Editing a minibinder against a Moraxella surface-adhesin protein E-like domain

The target, a surface-adhesin protein E-like domain-containing protein from Moraxella, is modelled with this sequence: MKKLMLASLLLISSQMTMAADWALVGTGMAGKKISIDNDSIQGYYFNGYDKDKYYVTAWVKYNYPKLQTIPSGKSKGKKYKEDRSFWYADCLNNKHNIGEIHYYSVSGAVVHSEKYYVSTSSSDSWERIIPDTVGEKITERMCAIYQLKQSYKK

The starting binder has 65 residues: DRARREREQRNREVQEDIEALEELLEMIEDFLGSRGLDPKTAARLEAIAQRLKRRLKRLKENAKP

In silico complex, binder last:
């Protein structure tokens, strides 16, 4: 009883300390707003023995000015106005991929999710970041904020 | 009139992109102005800043009629 209540209090405290820090990155097609969660920006090594080769991950949020509809599959016809995606960026080789996409209704419920394989041993199979695209806007923010965060660890 | 509203929307979107990019660049340049910087981190941030400056220049050129 008391140990279960203590565990519940710790879980509540953990949730309170994991607040997102959504910052505007820019706009995309059809006026959608693009934001990144600065607190979610983290770096990893492709290989722990080569610390010059790293990638960055972050949660990215799209907010649409108009209601969107899932076009196919089990969730076809469900409405969403926001999605969140988990991005991978190789800042040195200018590569990126998306690993997850979750679609949110106006009420905040997840109505559809997609998951994709993303290699974490190398970025050879990742997509090249193309200039003047949404991918460039997102990855440059990821790469900049990650380096700034690393600077403050010292 | 629909064409005018669409131009005004695009202009607002470009301006929002400019503002977001200027904020990020300011953060980087403020850091690069500090002392005791790790040389590898500083070189990476300088490279990022140069790319951001080139994109900012393109965005500002595209915002003109």
């Amino acid at each position: 009883m008391k140990k279960l209540m203590l565990a519940s209090l710790l879980l509540i405290s953990s949730q309170m300390t994991m607040a997102a820090d959504w910052a505007l990155v820019g706009t995309g097609m059809a006026g959608k707003k693009i934001s990144i969660d600065n607190d979610s920006i983290q770096g990893y090594y492709f290989n722990g023995y080569d610390k010059d080769k790293y990638y960055v991950t972050a949660w990215v949020k799209y907010n649409y000015p108009k209601l969107q509809t899932i076009p196919s599959g089990k969730s076809k016809g469900k409405k969403y106005k926001e999605d969140r995606s988990f991005w991978y960026a190789d800042c040195l080789n200018n590569k990126h991929n998306i690993g997850e996409i979750h679609y949110y209704s106006v009420s905040g419920a997840v109505v559809h999710s997609e998951k994709y394989y993303v290699s974490t041993s190398s970025s050879d199979s990742w997509e090249r970041i193309i200039p003047d695209t949404v991918g460039e806007k997102i990855t440059e923010r990821m790469c900049a904020i990650y380096q700034l965060k690393q600077s403050y660890k010292k | 009139d629909r064409a005018r509203r669409e131009r005004e929307q695009r202009n607002r979107e470009v301006q929002e992109d400019i503002e977001a990019l200027e904020e990020l660049l300011e953060m980087i340049e403020d850091f690069l102005g500090s002392r005791g910087l790790d040389p590898k981190t500083a070189a990476r941030l300088e490279a990022i800043a140069q790319r951001l400056k080139r994109r900012l220049k393109r965005l500002k050129e595209n915002a003109k009629p």

The site centers on a target helix running from Glu136 to Tyr152, along with nearby strand residues from Leu24 to Lys33. The binder lays two helices, joined by a loop, against this surface. Nothing is measured in a lab here: both structures and outcomes are computed. Each variant is made from the parent sequence, the best design so far, and compared with it.

Does Arg55Trp, in the binder's second helix, raise, lower or preserve binding? It lowers predicted binding. Arg55 lies against target Lys137 and forms a salt bridge with target Glu140. Tryptophan still reaches the lysine but has no charge to pair with the glutamate, and binder Asp17 also loses its bridge to target Lys137. The lost charge pairs probably account for the drop.

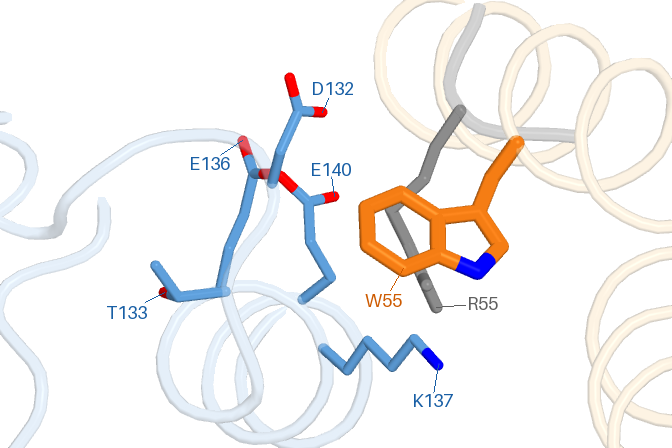
Arg55Trp near target Glu136, Lys137 and Glu140, with the old side chain gray, the new one orange and target residues blue. In every panel, a dashed line is a polar contact in that particular model; the text goes by what most predictions agree on, which may be fewer bonds.

How do Leu52His and Arg55Tyr together alter the interaction with the target? The predicted interaction is greatly diminished. In the parent sequence, both second-helix residues rest against target Glu140, with Arg55 supplying an opposite charge. The variant cannot be placed reliably on the target, so there are no new contacts to interpret, and neither edit can be singled out.

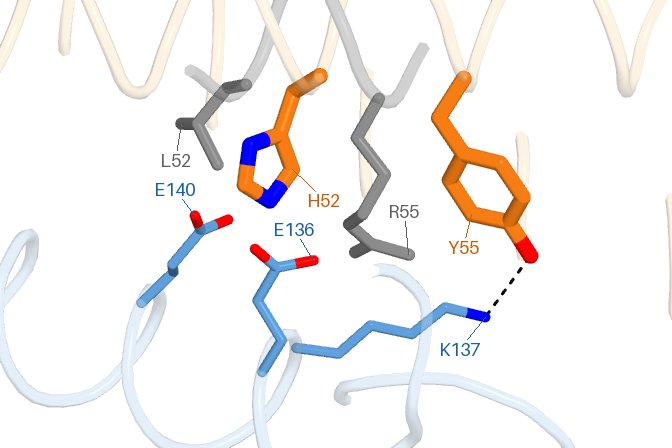
Leu52His and Arg55Tyr near target Glu136, Lys137 and Glu140.

What is Asp17Val, in the first helix, likely to do to binding? It is predicted to diminish it. Asp17 touches target Gly26, hydrogen-bonds to the backbone of target Thr27 and pairs with target Lys137. Valine's nonpolar side chain can make neither polar link. It settles against target Leu24 and Val25 as the binder shifts, which suggests that the aspartate helps hold the helix in place.

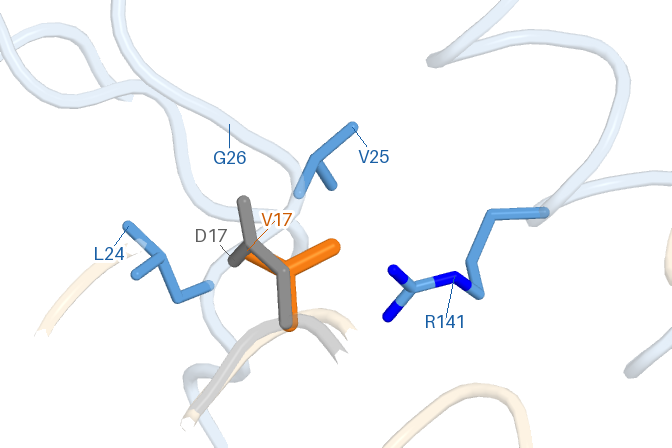
Asp17Val near target Leu24, Val25, Gly26 and Arg141, with the old binder laid onto the new pose.

Do Glu13Leu and Glu16Leu, both in the first helix, raise, lower or preserve binding? They raise predicted binding. Leu13 keeps the glutamate's contact with target Thr27 and adds target Gly31. Position 16 gives up a salt bridge with target Lys33 to lie against target Leu24 and Thr27, and binder Ala20 now meets target Leu24 too. This strand surface seems to suit nonpolar side chains, though the share of each edit is unknown. Both are carried into the new parent sequence.

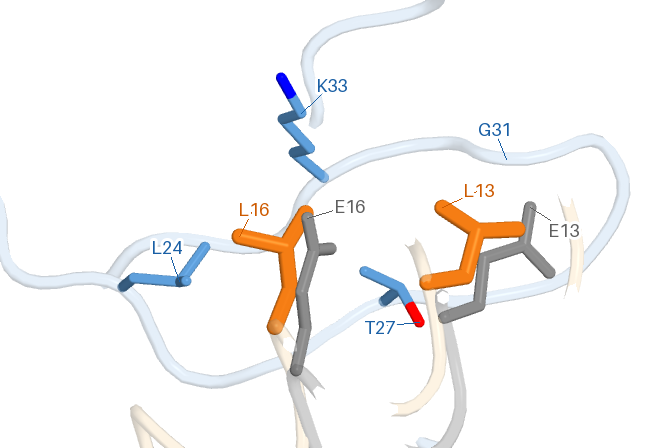
Glu13Leu and Glu16Leu near target Leu24, Thr27, Gly31 and Lys33.

How do Glu26Arg and Arg55Glu alter the interaction? The modelled interaction is diminished. Position 26, in the first helix, goes from grazing target Lys2 to having no lasting contact. Arg55 in this parent sequence bridges to target Glu136 and Glu140, whereas Glu55 only brushes target Lys137. Placing a negative charge beside those glutamates is the more plausible cause, in line with the cost of Arg55Trp.

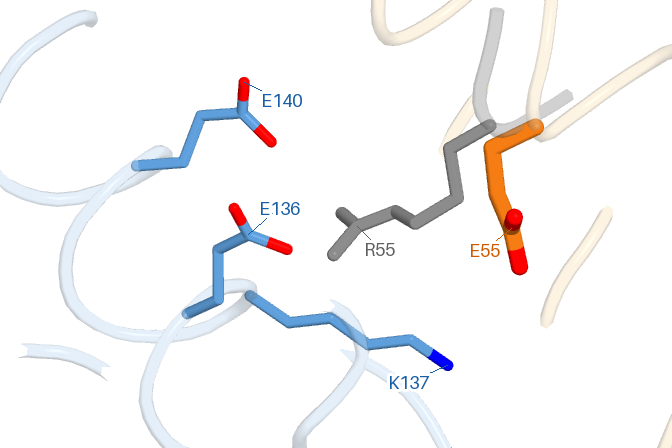
Arg55Glu near target Glu136, Lys137 and Glu140.

What is Glu19Ala likely to do to binding? Next to nothing, by the prediction. Neither glutamate nor alanine at this first-helix position holds a contact with the target, so removing the charge disturbs little. Binder Leu24 picks up target Ile145, without a clear benefit, and the edit is not kept.

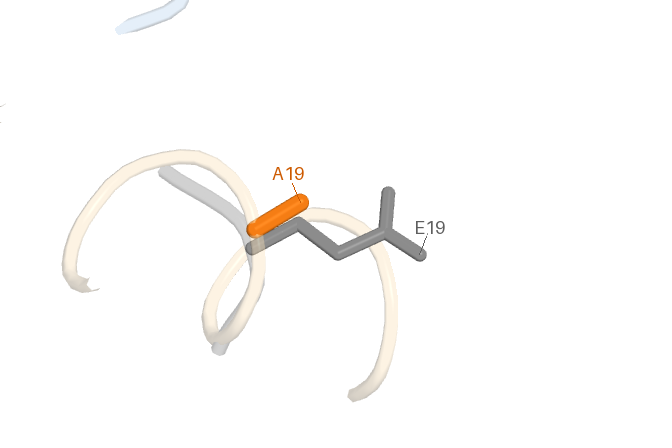
Glu19Ala, with no target residue close enough to draw.

Do Leu24Trp in the binder's first helix and Arg44Thr in its second raise, lower or preserve binding? They roughly preserve predicted binding. Trp24 retains the leucine's contacts with target Arg141 and Ala144 and adds target Ile145. Thr44 trades the arginine's salt bridge with target Asp52 for a hydrogen bond to target Gln147. The binder shifts, bringing its Ser34 and Leu37 to target Tyr152 while its Asp17 loses target Gly26 and Lys137. Gains and losses appear to cancel, and the parent sequence stays.

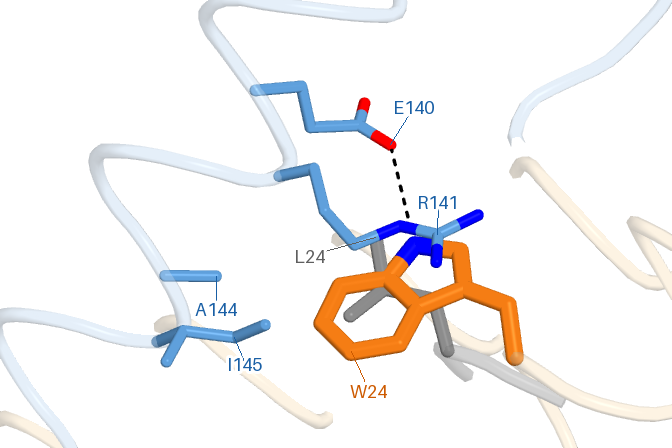
Leu24Trp near target Glu140, Arg141, Ala144 and Ile145.

How does Phe31Ala alter the interaction? The predicted interaction is enhanced. Phe31, late in the first helix, sits against target Leu148 and Ser151, which alanine hardly reaches. Other binder residues gain contacts, however: Leu24 with target Ile145, Ile28 with target Leu148, and Leu37 with target Ser151. Some are lost, including binder Arg55's bridge to target Glu136. Removing the bulky ring may let its neighbors fit the target helix better. Ala31 joins Leu13 and Leu16 in the parent sequence.

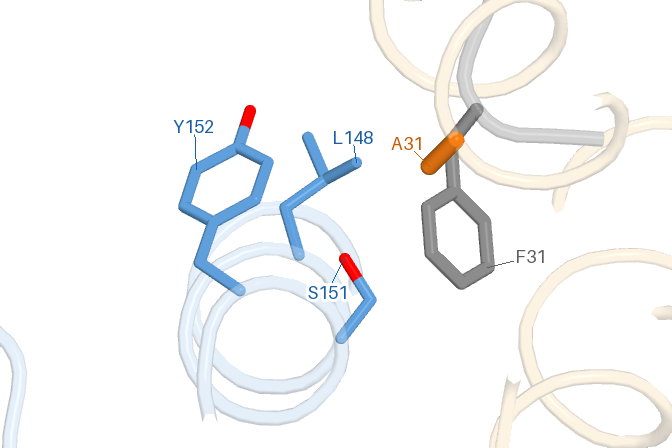
Phe31Ala near target Leu148, Ser151 and Tyr152.

What are Leu16Glu and Leu52Arg likely to do to binding? They are expected to diminish it sharply. Position 16 leaves target Leu24 and Thr27 and regains its salt bridge with target Lys33. Arg52 bridges to target Glu136 and Glu140, where leucine simply lay against the latter. Binder Arg51 also pairs with target Glu140, while binder Arg55 loses that pairing. Lost nonpolar contact, crowded positive charges or both could be responsible. Extra salt bridges do not guarantee a better design.

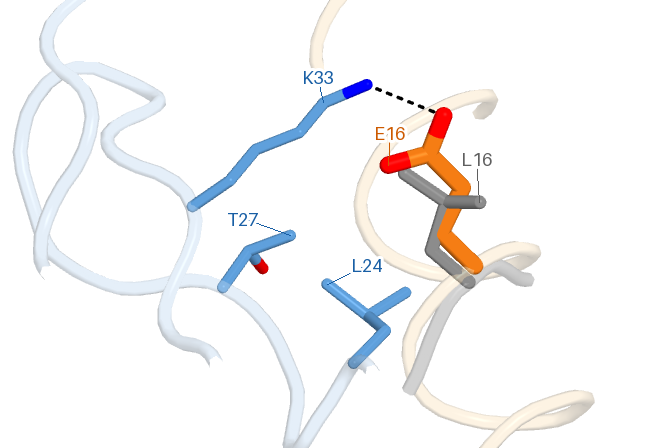
Leu16Glu near target Leu24, Thr27 and Lys33.

Do Leu24Met and Ile28Leu, in the binder's first helix, raise, lower or preserve binding? They lower computed binding. Met24 keeps the contacts with target Arg141, Ala144 and Ile145 and extends to target Leu148, which position 28 touches both before and after. The contacts do not explain the decline.

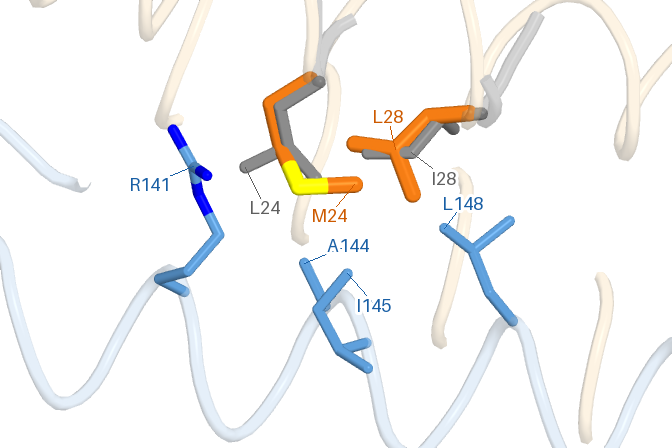
Leu24Met and Ile28Leu near target Arg141, Ala144, Ile145 and Leu148.

How do Ile28Trp and Arg51Ile alter the interaction? The modelled interaction is much diminished. In the parent sequence, Ile28 rests against target Leu148, and Arg51, in the second helix, just grazes target Glu140. No dependable arrangement emerges for the variant. Tryptophan may be too large for the space beside the target helix, but its effect cannot be separated from the loss of the arginine.

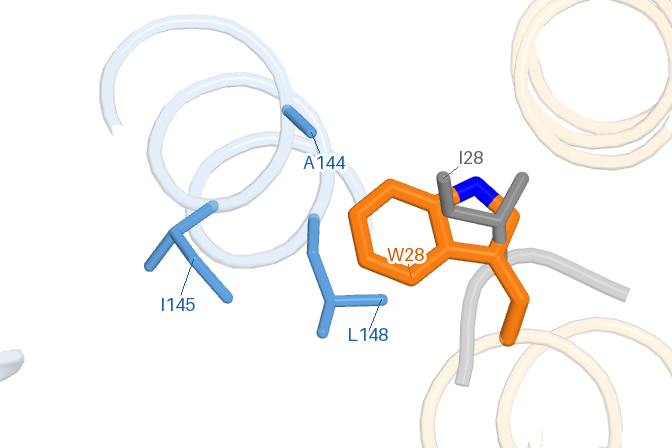
Ile28Trp near target Ala144, Ile145 and Leu148.

What is Arg35Val likely to do to binding? Likely nothing, as predicted binding stays about the same. Position 35 lies in the loop between the binder's helices, where neither side chain engages the target consistently. The parent sequence keeps its arginine.

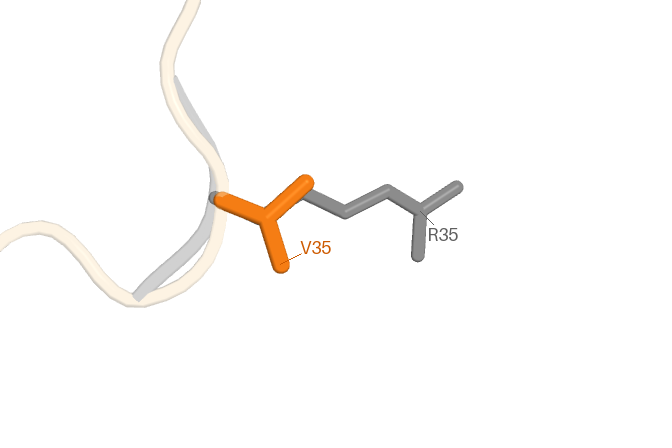
Arg35Val, with no target residue near enough to show.

Does Arg12Ala combined with Arg35Val raise, lower or preserve binding? The pair is predicted to more or less preserve it. Position 12 in the first helix, like position 35 in the loop, has no stable target contact before or after. Both positive charges seem dispensable to the interface, and neither edit is carried forward.

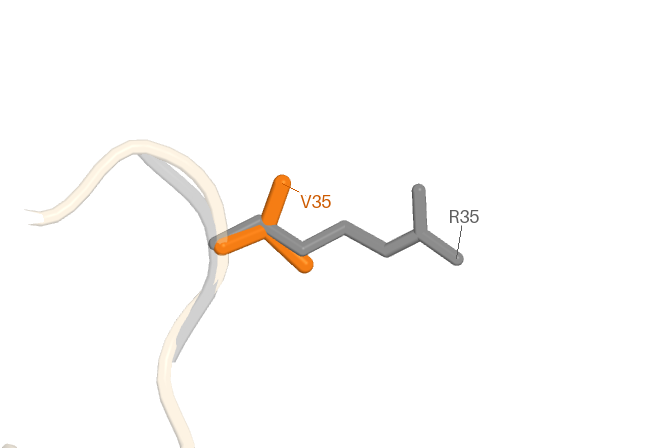
Arg35Val in the paired variant, with no target residue close enough to draw.

How does Ile48Leu, in the second helix, alter the interaction? The computed interaction is diminished. Both side chains touch target Cys143 and Ala144, but across the interface binder Leu24 loses target Ile145. Leucine matches isoleucine in size and branches one carbon farther from the backbone, so shape may matter here for how the two helices sit.

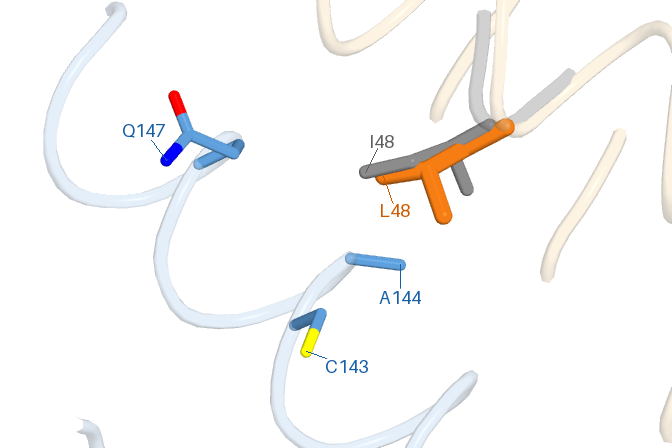
Ile48Leu near target Cys143, Ala144 and Gln147.

What are Asp17Ser and Thr41Ser likely to do to binding? They are predicted to diminish it greatly. Ser17 still hydrogen-bonds to target Thr27 but lacks the aspartate's contact with target Gly26 and its salt bridge with target Lys137. In the second helix, Thr41 lies against target Gln150 and Ser151, whereas the smaller serine merely skims target Gln147. Either edit could contribute, though the result fits the idea that hydrogen bonding alone cannot replace Asp17.

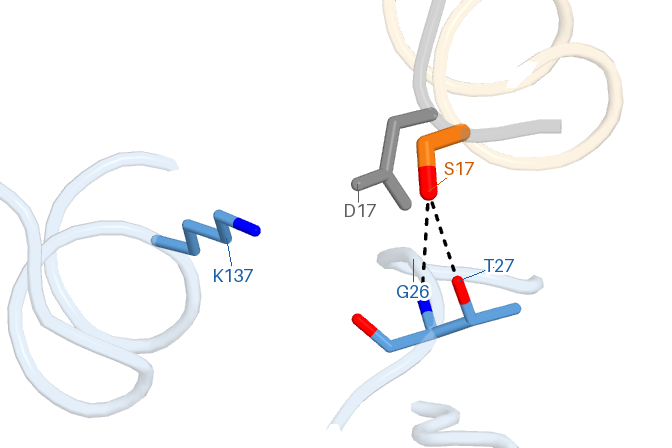
Asp17Ser near target Gly26, Thr27 and Lys137.

Do Asp17Thr and Met27Leu raise, lower or preserve binding? They lower predicted binding by a wide margin. Thr17 keeps target Gly26 but loses the hydrogen bonds to target Thr27 and the bridge to target Lys137. Binder Leu16 also comes away from target Leu24 and Thr27. Position 27, farther along the first helix, touches target Leu148 with either side chain. The loss of Asp17 is the likelier cause, given the valine and serine variants, although Met27Leu is not tested alone.

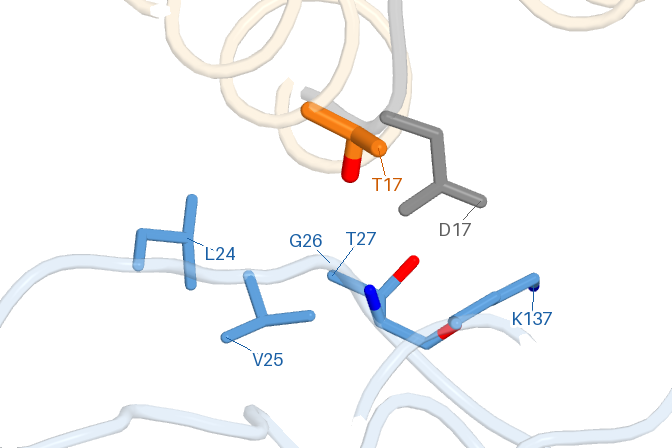
Asp17Thr near target Leu24, Val25, Gly26, Thr27 and Lys137.

The best design overall carries Glu13Leu, Glu16Leu and Phe31Ala. Its interface is modelled with confidence, and it is predicted to bind far better than the starting binder. Its sequence is: DRARREREQRNRLVQLDIEALEELLEMIEDALGSRGLDPKTAARLEAIAQRLKRRLKRLKENAKP

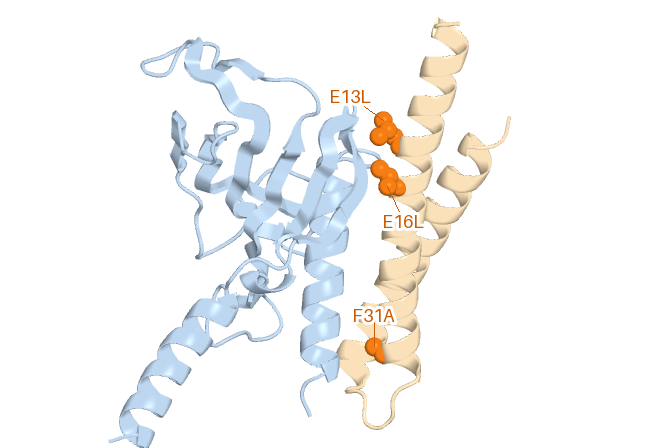
The whole final complex, with the target pale blue, the binder pale orange and the side chains that differ from the start as orange spheres.

Against this target, the predictions favor close nonpolar packing with a few well-placed charges. At the target's strands, they favor leucines at binder positions 13 and 16, taken as a pair, covering target Leu24, Thr27 and Gly31. Beside them belongs binder Asp17, which links target Thr27 and Lys137. They also favor a positive side chain, binder Arg55, opposite target Glu140. Every variant that replaces Asp17 or Arg55 fares worse.

Along the target helix, the predictions favor medium-sized nonpolar binder residues, namely Leu24, Met27, Ile28, Ile48 and Leu52, with a small alanine at position 31. The evidence is direct at positions 31 and 48 and comes from paired edits at the others, with tryptophan tolerated at 24 in one pairing. Binder Leu37, Thr41, Arg44 and Leu45 extend the contact surface, and binder Lys40 and Arg58 pair with target Asp52 and Asp132, though none of these is edited alone.

The changes to avoid are neutralizing binder position 17, removing or reversing the charge at 55, restoring the ring at 31 and swapping isoleucine for leucine at 48. Great bulk at 28 and polar or charged residues at 52 are also suspect. The edits at binder positions 12, 19 and 35, which have no lasting contact with the target, leave predicted binding about where it was.